Reading a nanobody interface on a plant TIR protein

How does a binder grip a surface where greasy side chains are mixed in with amides and charges? Covering the former sheds water favorably, but covering the latter is costly unless they find new partners. That is the problem posed by this largely helical site on a Toll/interleukin-1 receptor-like protein from Brassicaceae.

The target: MTSSSSLHCNVFLSFRGTDTRKTFISHLYQALVDRGITTFKDDETITIGKPFPQEILTAIQNSIFAIITISKNFASSMWCLIELQSIMKLQNRKQYVIVPIFYGVKPSDLRDEEGDFLKQLKQLKEGDFLKQLKEGDISSFVEEVLKWKAALKNVSTLQGKNPTDL

The starting nanobody: QVQLVESGGGLVQAGGSLRLSCAASGFTVSSYNMYWYRQAPGKEREWVAAILSNDGSTRYADSVKGRFTISRDNAKNTVYLQMNSLKPEDTAVYYCNVLRLSGISGDPDYWGQGTQVTVSA

Co-folded model of the target and the binder:
Amino acid sequence: MTSSSSLHCNVFLSFRGTDTRKTFISHLYQALVDRGITTFKDDETITIGKPFPQEILTAIQNSIFAIITISKNFASSMWCLIELQSIMKLQNRKQYVIVPIFYGVKPSDLRDEEGDFLKQLKQLKEGDFLKQLKEGDISSFVEEVLKWKAALKNVSTLQGKNPTDL
Amino acid sequence: QVQLVESGGGLVQAGGSLRLSCAASGFTVSSYNMYWYRQAPGKEREWVAAILSNDGSTRYADSVKGRFTISRDNAKNTVYLQMNSLKPEDTAVYYCNVLRLSGISGDPDYWGQGTQVTVSA
Repeated sequence: MTSSSSLHCNVFLSFRGTDTRKTFISHLYQALVDRGITTFKDDETITIGKPFPQEILTAIQNSIFAIITISKNFASSMWCLIELQSIMKLQNRKQYVIVPIFYGVKPSDLRDEEGDFLKQLKQLKEGDFLKQLKEGDISSFVEEVLKWKAALKNVSTLQGKNPTDL
Repeated sequence: QVQLVESGGGLVQAGGSLRLSCAASGFTVSSYNMYWYRQAPGKEREWVAAILSNDGSTRYADSVKGRFTISRDNAKNTVYLQMNSLKPEDTAVYYCNVLRLSGISGDPDYWGQGTQVTVSA
């Protein structure tokens, strides 16, 4: 059931709420809405103990822009990693635009094999991953961690923005 | 089960017109962004046109803008590509595409079998 007029959006905002000041995200969101841009702001505070919501995937697939705010502890959030991987599946579509915002981090930090992002990935737990799977999903935790690592590296190669550039 | 079936291709002289159809089943075309792509021999598949689920607005590659029109008929669950002022450079297999993210893993792209368009000089 993906008939979802409430999930139509031009812009999808992905961010780690605990790492980013609420005023930054709120101002970005409001600026887009004030310009008449339908915007989905994912609030990850609501889904403890449940599989990753299909409505998030629907919002991503029906957007034409994804703004991804990558912050210090981004890779500690499996929710953020799932969103990132889903968004990066769309990177080769000419009509789909991915805009990373490097919030207190540098693009090179995402490529650093000895850095904090790789350490965060290593600390993820398979039990938590299995809780995110919907019935019928077939996925290997090891394969998904490798895909998340690749997605972090890939997004670091896109031309992005710093918060001060906005 | 998601299925996309293209039809309407053929041989046409330069300057002519064709209308391609993409009959969809397993989902409602108005609920998803729908796309046309094409692939010429020896080239990568390239995007041609899109119709957006949110308001039905349309987007086109520069090479076809002003000549091609994407549309949909929700009652028939069908997407169309009207191709006018065809050029030999438009010769390709044309594919209908829908993007459907489902689950955490898996390829989100669903493609039809394609329909051949050949434009003779």

Numbering is sequential along each chain, not by an antibody scheme. Nothing here comes from the bench: structures and effects on binding are all computed predictions.

At the start, the binder's CDR1 and CDR2 loops lie near target N62 and I64, while CDR3 runs across helices bearing target L57, I82, K89 and L90. Each mutant is made from, and compared with, the best design so far, called the reference. All edits are to the binder.

Q: What happens with R100V and S105G, both in CDR3?

A: The mutant outperforms the start in silico and becomes the reference. Valine, like arginine, only grazes target Q61, but sheds a charge with no evident partner. Position 105 trades a hydrogen bond to the target's I138 backbone for one from its own backbone to target E144. Glycine's flexibility may help, though either edit could be responsible.

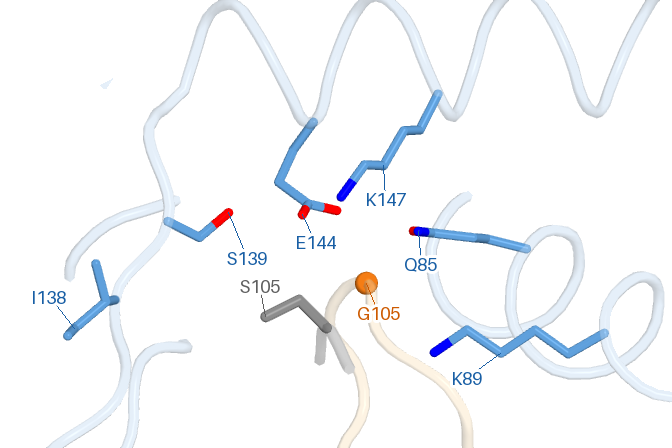
S105G near target K89, I138 and E144, with the old side chain gray, the new one orange and target residues blue. Here and below, any dashes link polar atoms that lie close in one sampled model; a bond that most other predictions lack is treated as absent in the text.

Q: How do S102Q, D107A and P108T in CDR3 fare?

A: Together they outperform the reference in silico and are kept. Binder A107 takes over from P108 against target K89, while Q102 stays peripheral. Binder I104 gains contact with target F129 and Q132, so a better-seated loop may outweigh the loss of its backbone hydrogen bond to K89.

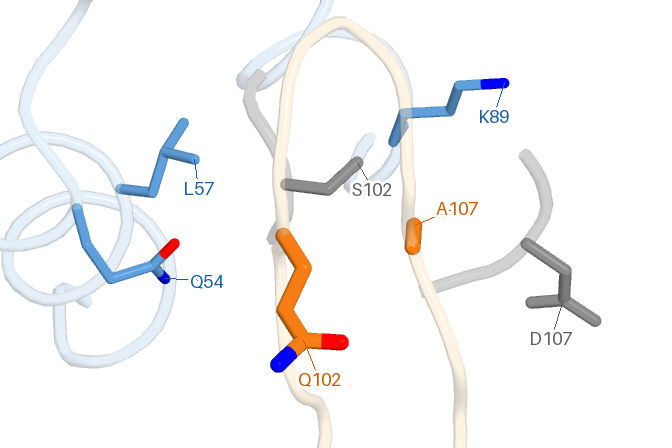
S102Q and D107A with target Q54, L57 and K89.

Q: What about N33S and Y35Q in CDR1?

A: This mutant underperforms badly in silico. Binder N33 nestles against target N62 and hydrogen-bonds with it, whereas serine hardly reaches it. Glutamine also gives up the tyrosine's contact with target Q95. Either loss could matter.

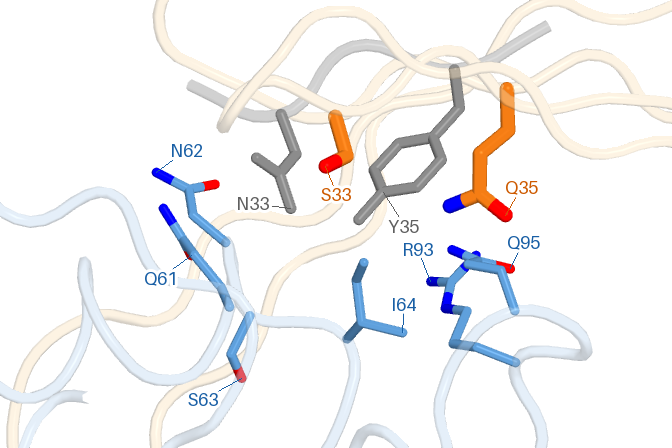
N33S and Y35Q with target N62, R93 and Q95.

Q: What follows from S53T and R59M in CDR2, with D109L in CDR3?

A: In silico the mutant falls far below the reference, and cannot be placed reliably. Binder S53 normally hydrogen-bonds to target N62, and D109 forms a salt bridge with target R93. Leucine cannot replace that charge, a plausible cause among several.

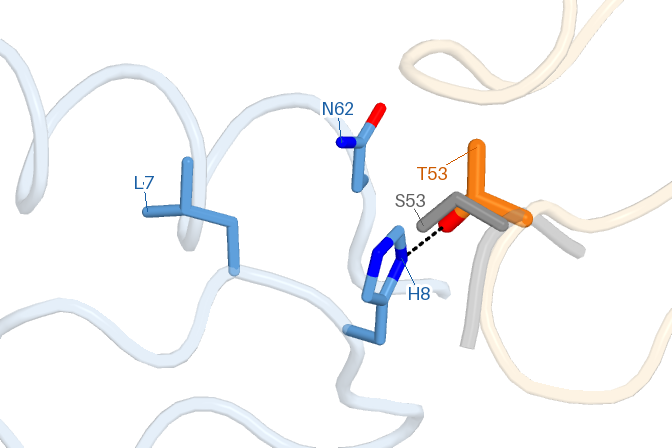
S53T with target L7, H8 and N62.

Q: How do A50Q and D55A in CDR2 work with N97E in CDR3?

A: They outperform the reference in silico, and all carry forward. The hydrogen bond from binder 97 to target R93 becomes a salt bridge, alongside that of binder D109. This seems the likeliest source of the gain, since Q50 only brushes the target and A55 stays clear.

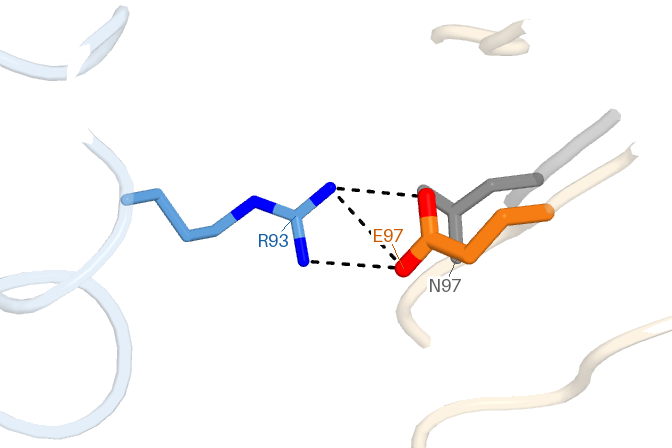
N97E with target R93.

Q: What comes of N33F in CDR1, plus G103D and G105K in CDR3?

A: The mutant heavily underperforms in silico, with no dependable placement. Phenylalanine lacks the amide that binder N33 offers target N62. Replacing glycines that skim the target may also crowd or stiffen the loop.

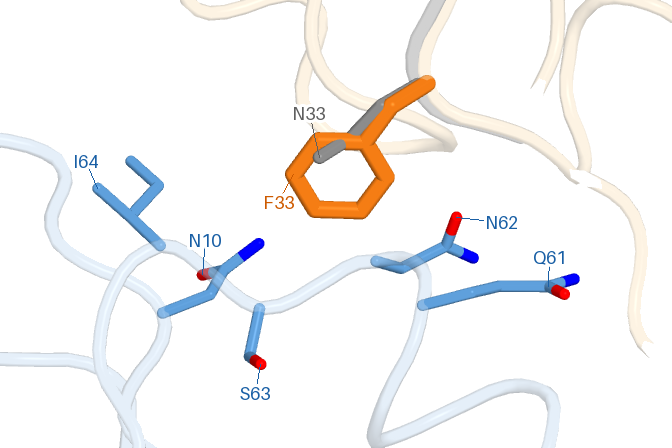
N33F, laid onto the earlier design's pose, with target Q61, N62 and I64.

Q: And N33P in CDR1, with L99D and V100F in CDR3?

A: These underperform by a wide margin in silico, leaving the binding position uncertain. Proline has neither a side-chain amide nor a backbone NH to offer target N62. Aspartate puts a charge where binder L99 lies against target L90 and R93, which probably suits the leucine there poorly.

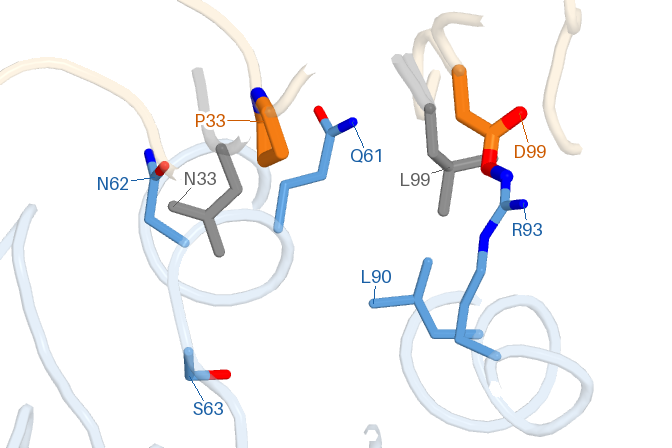
N33P and L99D with target N62, L90 and R93.

Q: Where do R59I in CDR2 and L99Q in CDR3 lead?

A: To a mutant that greatly underperforms in silico. Binder Q99 hydrogen-bonds to target Q61 and R93 but abandons L90, while position 59 moves from target I64 to Q95. The new polar bonds apparently do not repay the lost hydrophobic contact.

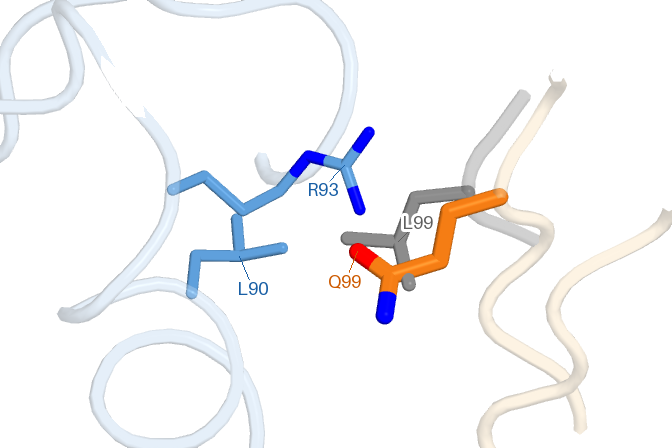
L99Q with target L90 and R93.

Q: What do R59D in CDR2 and G105F in CDR3 do?

A: They underperform severely in silico. Binder F105 finds new contacts, including target L133 and E144, but the pose shifts and CDR1 loses its backbone hydrogen bonds to target N62. Aspartate also lets go of target I64. A local gain may be costing the fit elsewhere.

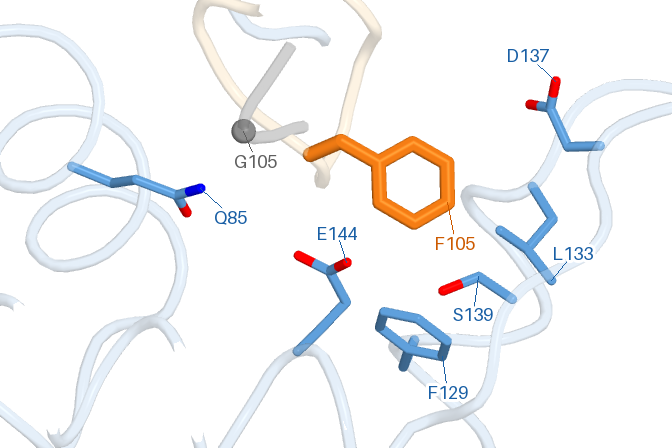
G105F with target Q85, L133, D137 and E144.

Q: How does the design take Y32D and N33D in CDR1, with G103N in CDR3?

A: It underperforms sharply in silico, and no trustworthy complex emerges. The edits remove the ring that binder Y32 rests on target Q61 and the amide facing target N62. Adjacent acids may be costly to bury against these neutral partners.

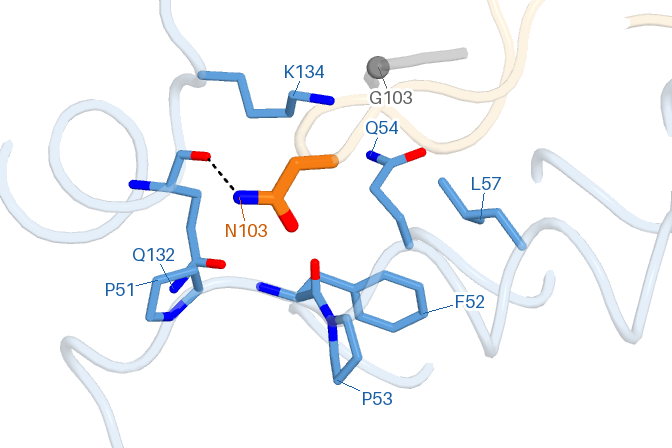
G103N with target Q54, L57 and Q132.

Q: What is the effect of S57N in CDR2 and A107P in CDR3?

A: The pair strongly underperforms in silico. Position 57 loses a faint touch on target H8, and proline leaves target K89, which binder T108 picks up. These small changes do not explain the drop, though proline may restrict the loop.

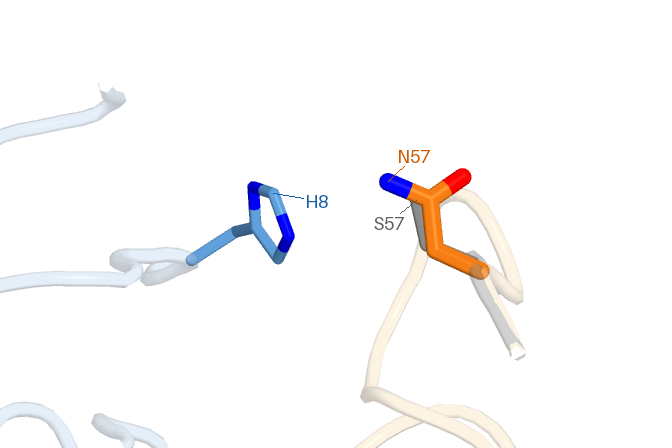
S57N with target H8.

Q: How about Y32K in CDR1, L52F in CDR2 and A107V in CDR3?

A: The mutant underperforms in silico. Binder F52 fits more closely against target N10 and I64, and V107 keeps the contact with target K89. Lysine, however, only grazes target Q61, so losing the tyrosine is the main suspect.

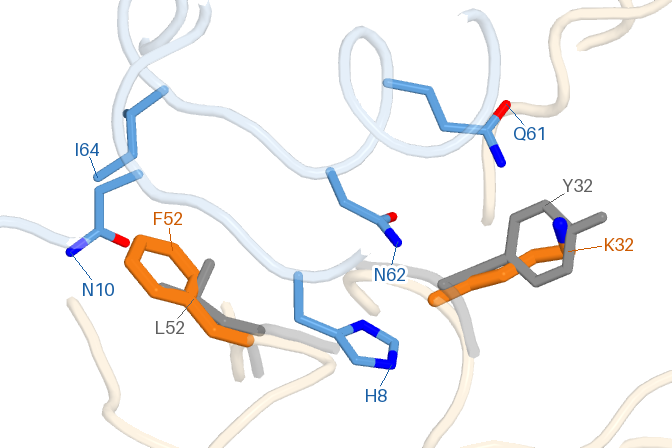
L52F and Y32K with target N10, Q61 and I64.

Q: What results from Y35N in CDR1 and L99F in CDR3?

A: A mutant that outperforms the reference in silico and replaces it. Binder F99 keeps the leucine's contacts with target L90 and R93 and adds K89, which binder L101 now reaches too. A flat ring suits the long carbon stems of lysine and arginine. Asparagine withdraws from R93, where Y35 has been resting, perhaps making room.

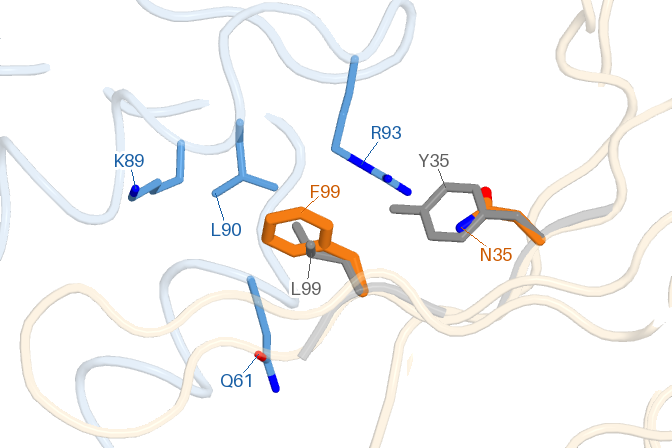
L99F and Y35N with target K89, L90 and R93.

Q: How do I104R and G105L in CDR3 compare?

A: They underperform the reference in silico. Binder R104 forms a salt bridge with target D137 but forfeits isoleucine's contacts with target F129, Q132, L133 and E144. Leucine adds little. Filling this partly hydrophobic pocket seems worth more than pairing a nearby charge.

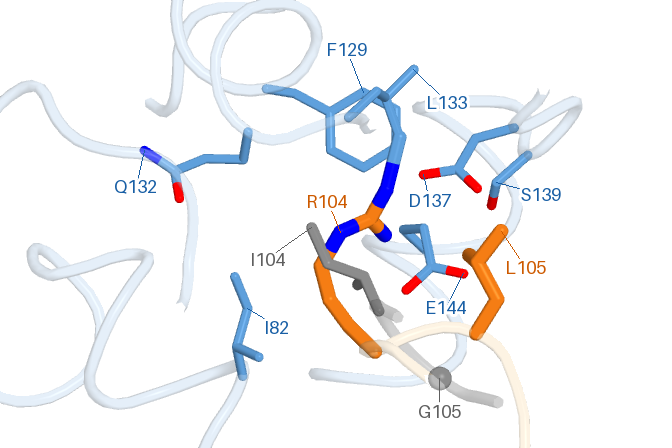
I104R and G105L with target I82, F129, L133 and D137.

Q: What changes with E97I and V100I in CDR3?

A: In silico, the mutant underperforms. Binder 97 loses its salt bridge to target R93, while position 100 still only brushes target Q61. The missing acid is the simplest explanation.

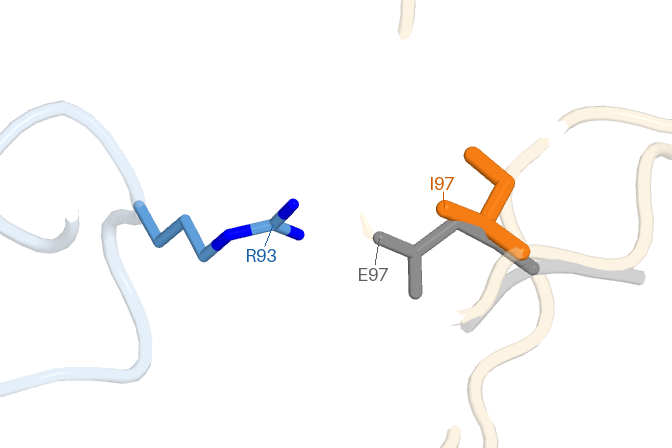
E97I with target R93.

Q: What of N33R in CDR1, with V100S and A107E in CDR3?

A: This combination underperforms steeply in silico. Binder R33 hydrogen-bonds to the backbone of target Q61 and S63 but loses asparagine's close fit against N62. Binder R59 and F99 also shed contacts, and E107 touches target K89 without forming a salt bridge. Arginine may be too long here.

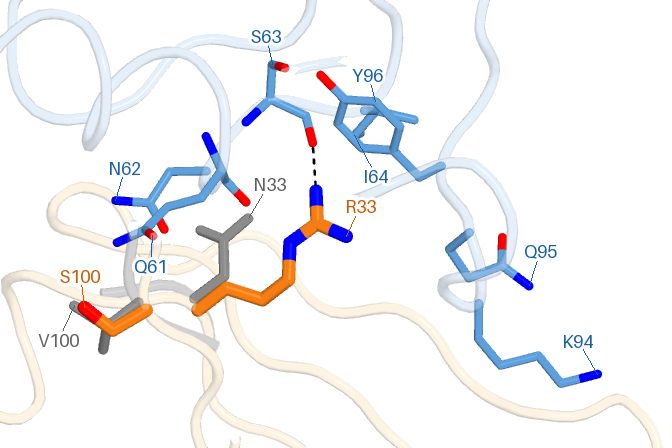
N33R and V100S with target Q61, N62 and S63.

Q: How do N33F in CDR1, S57A in CDR2 and I104F in CDR3 turn out?

A: They underperform by a long way in silico. Binder F104 keeps the pocket contacts and reaches target W148, but F33 loses the hydrogen bonds to target N62, and binder L101 loses its bond to target Q54. Any benefit from the larger pocket residue is hidden.

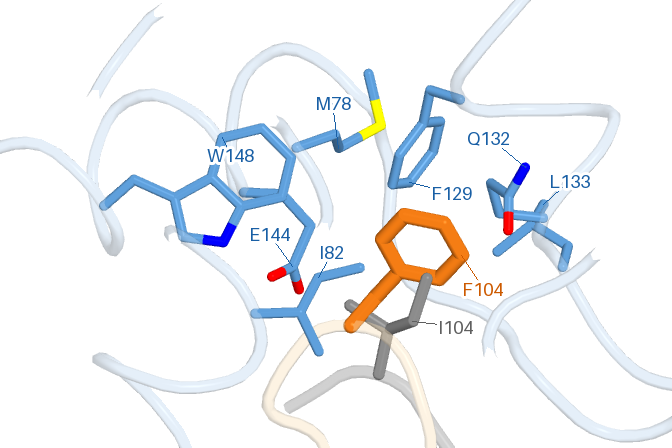
I104F with target I82, F129, L133 and W148.

Q: What happens with N35D in CDR1, plus E97R and I104W in CDR3?

A: The mutant drastically underperforms in silico. Binder R97 sets a positive charge beside target R93, probably turning attraction into repulsion, and D35 makes no lasting contact. Tryptophan reaches target W148, but binder F99 and L101 slip off target K89, so its bulk may contribute too.

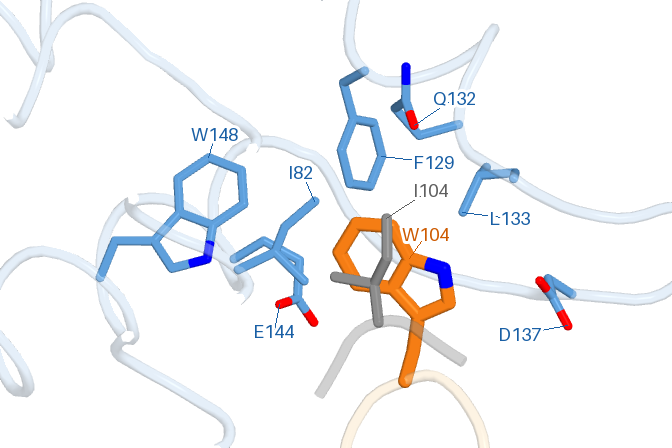
I104W with target I82, F129, L133 and W148.

The best design overall is the Y35N, L99F mutant, which also carries A50Q, D55A, N97E, R100V, S102Q, S105G, D107A and P108T. It far outperforms the start in silico, with a confidently predicted interface.

Its sequence: QVQLVESGGGLVQAGGSLRLSCAASGFTVSSYNMNWYRQAPGKEREWVAQILSNAGSTRYADSVKGRFTISRDNAKNTVYLQMNSLKPEDTAVYYCEVFVLQGIGGATDYWGQGTQVTVSA

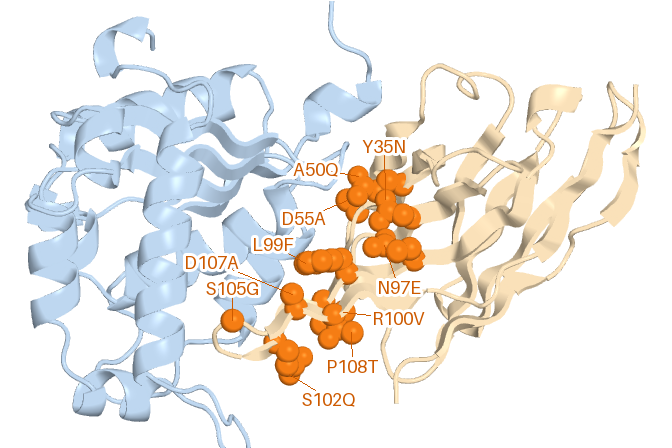
The final complex, target pale blue and binder pale orange, with side chains that differ from the start as orange spheres.

What does this target want? Since edits come in groups, each preference is an inference. The predictions favor acids at binder 97 and 109 around target R93, and an aromatic ring at 99 over target K89 and L90. They favor keeping binder L101 against target L57 and I60, and a moderate hydrophobe such as I104 among target I82, F129 and L133. Around target Q61 and N62 they favor binder Y32, S53 and especially N33, whose every replacement appears in a much poorer mutant. Binder R59 against target I64, glycines at 103 and 105, and alanine at 107 also look worth keeping. The predictions disfavor positive charge at 97, polar side chains at 99, bulk at 105, and new contacts bought by disturbing the hold on target N62.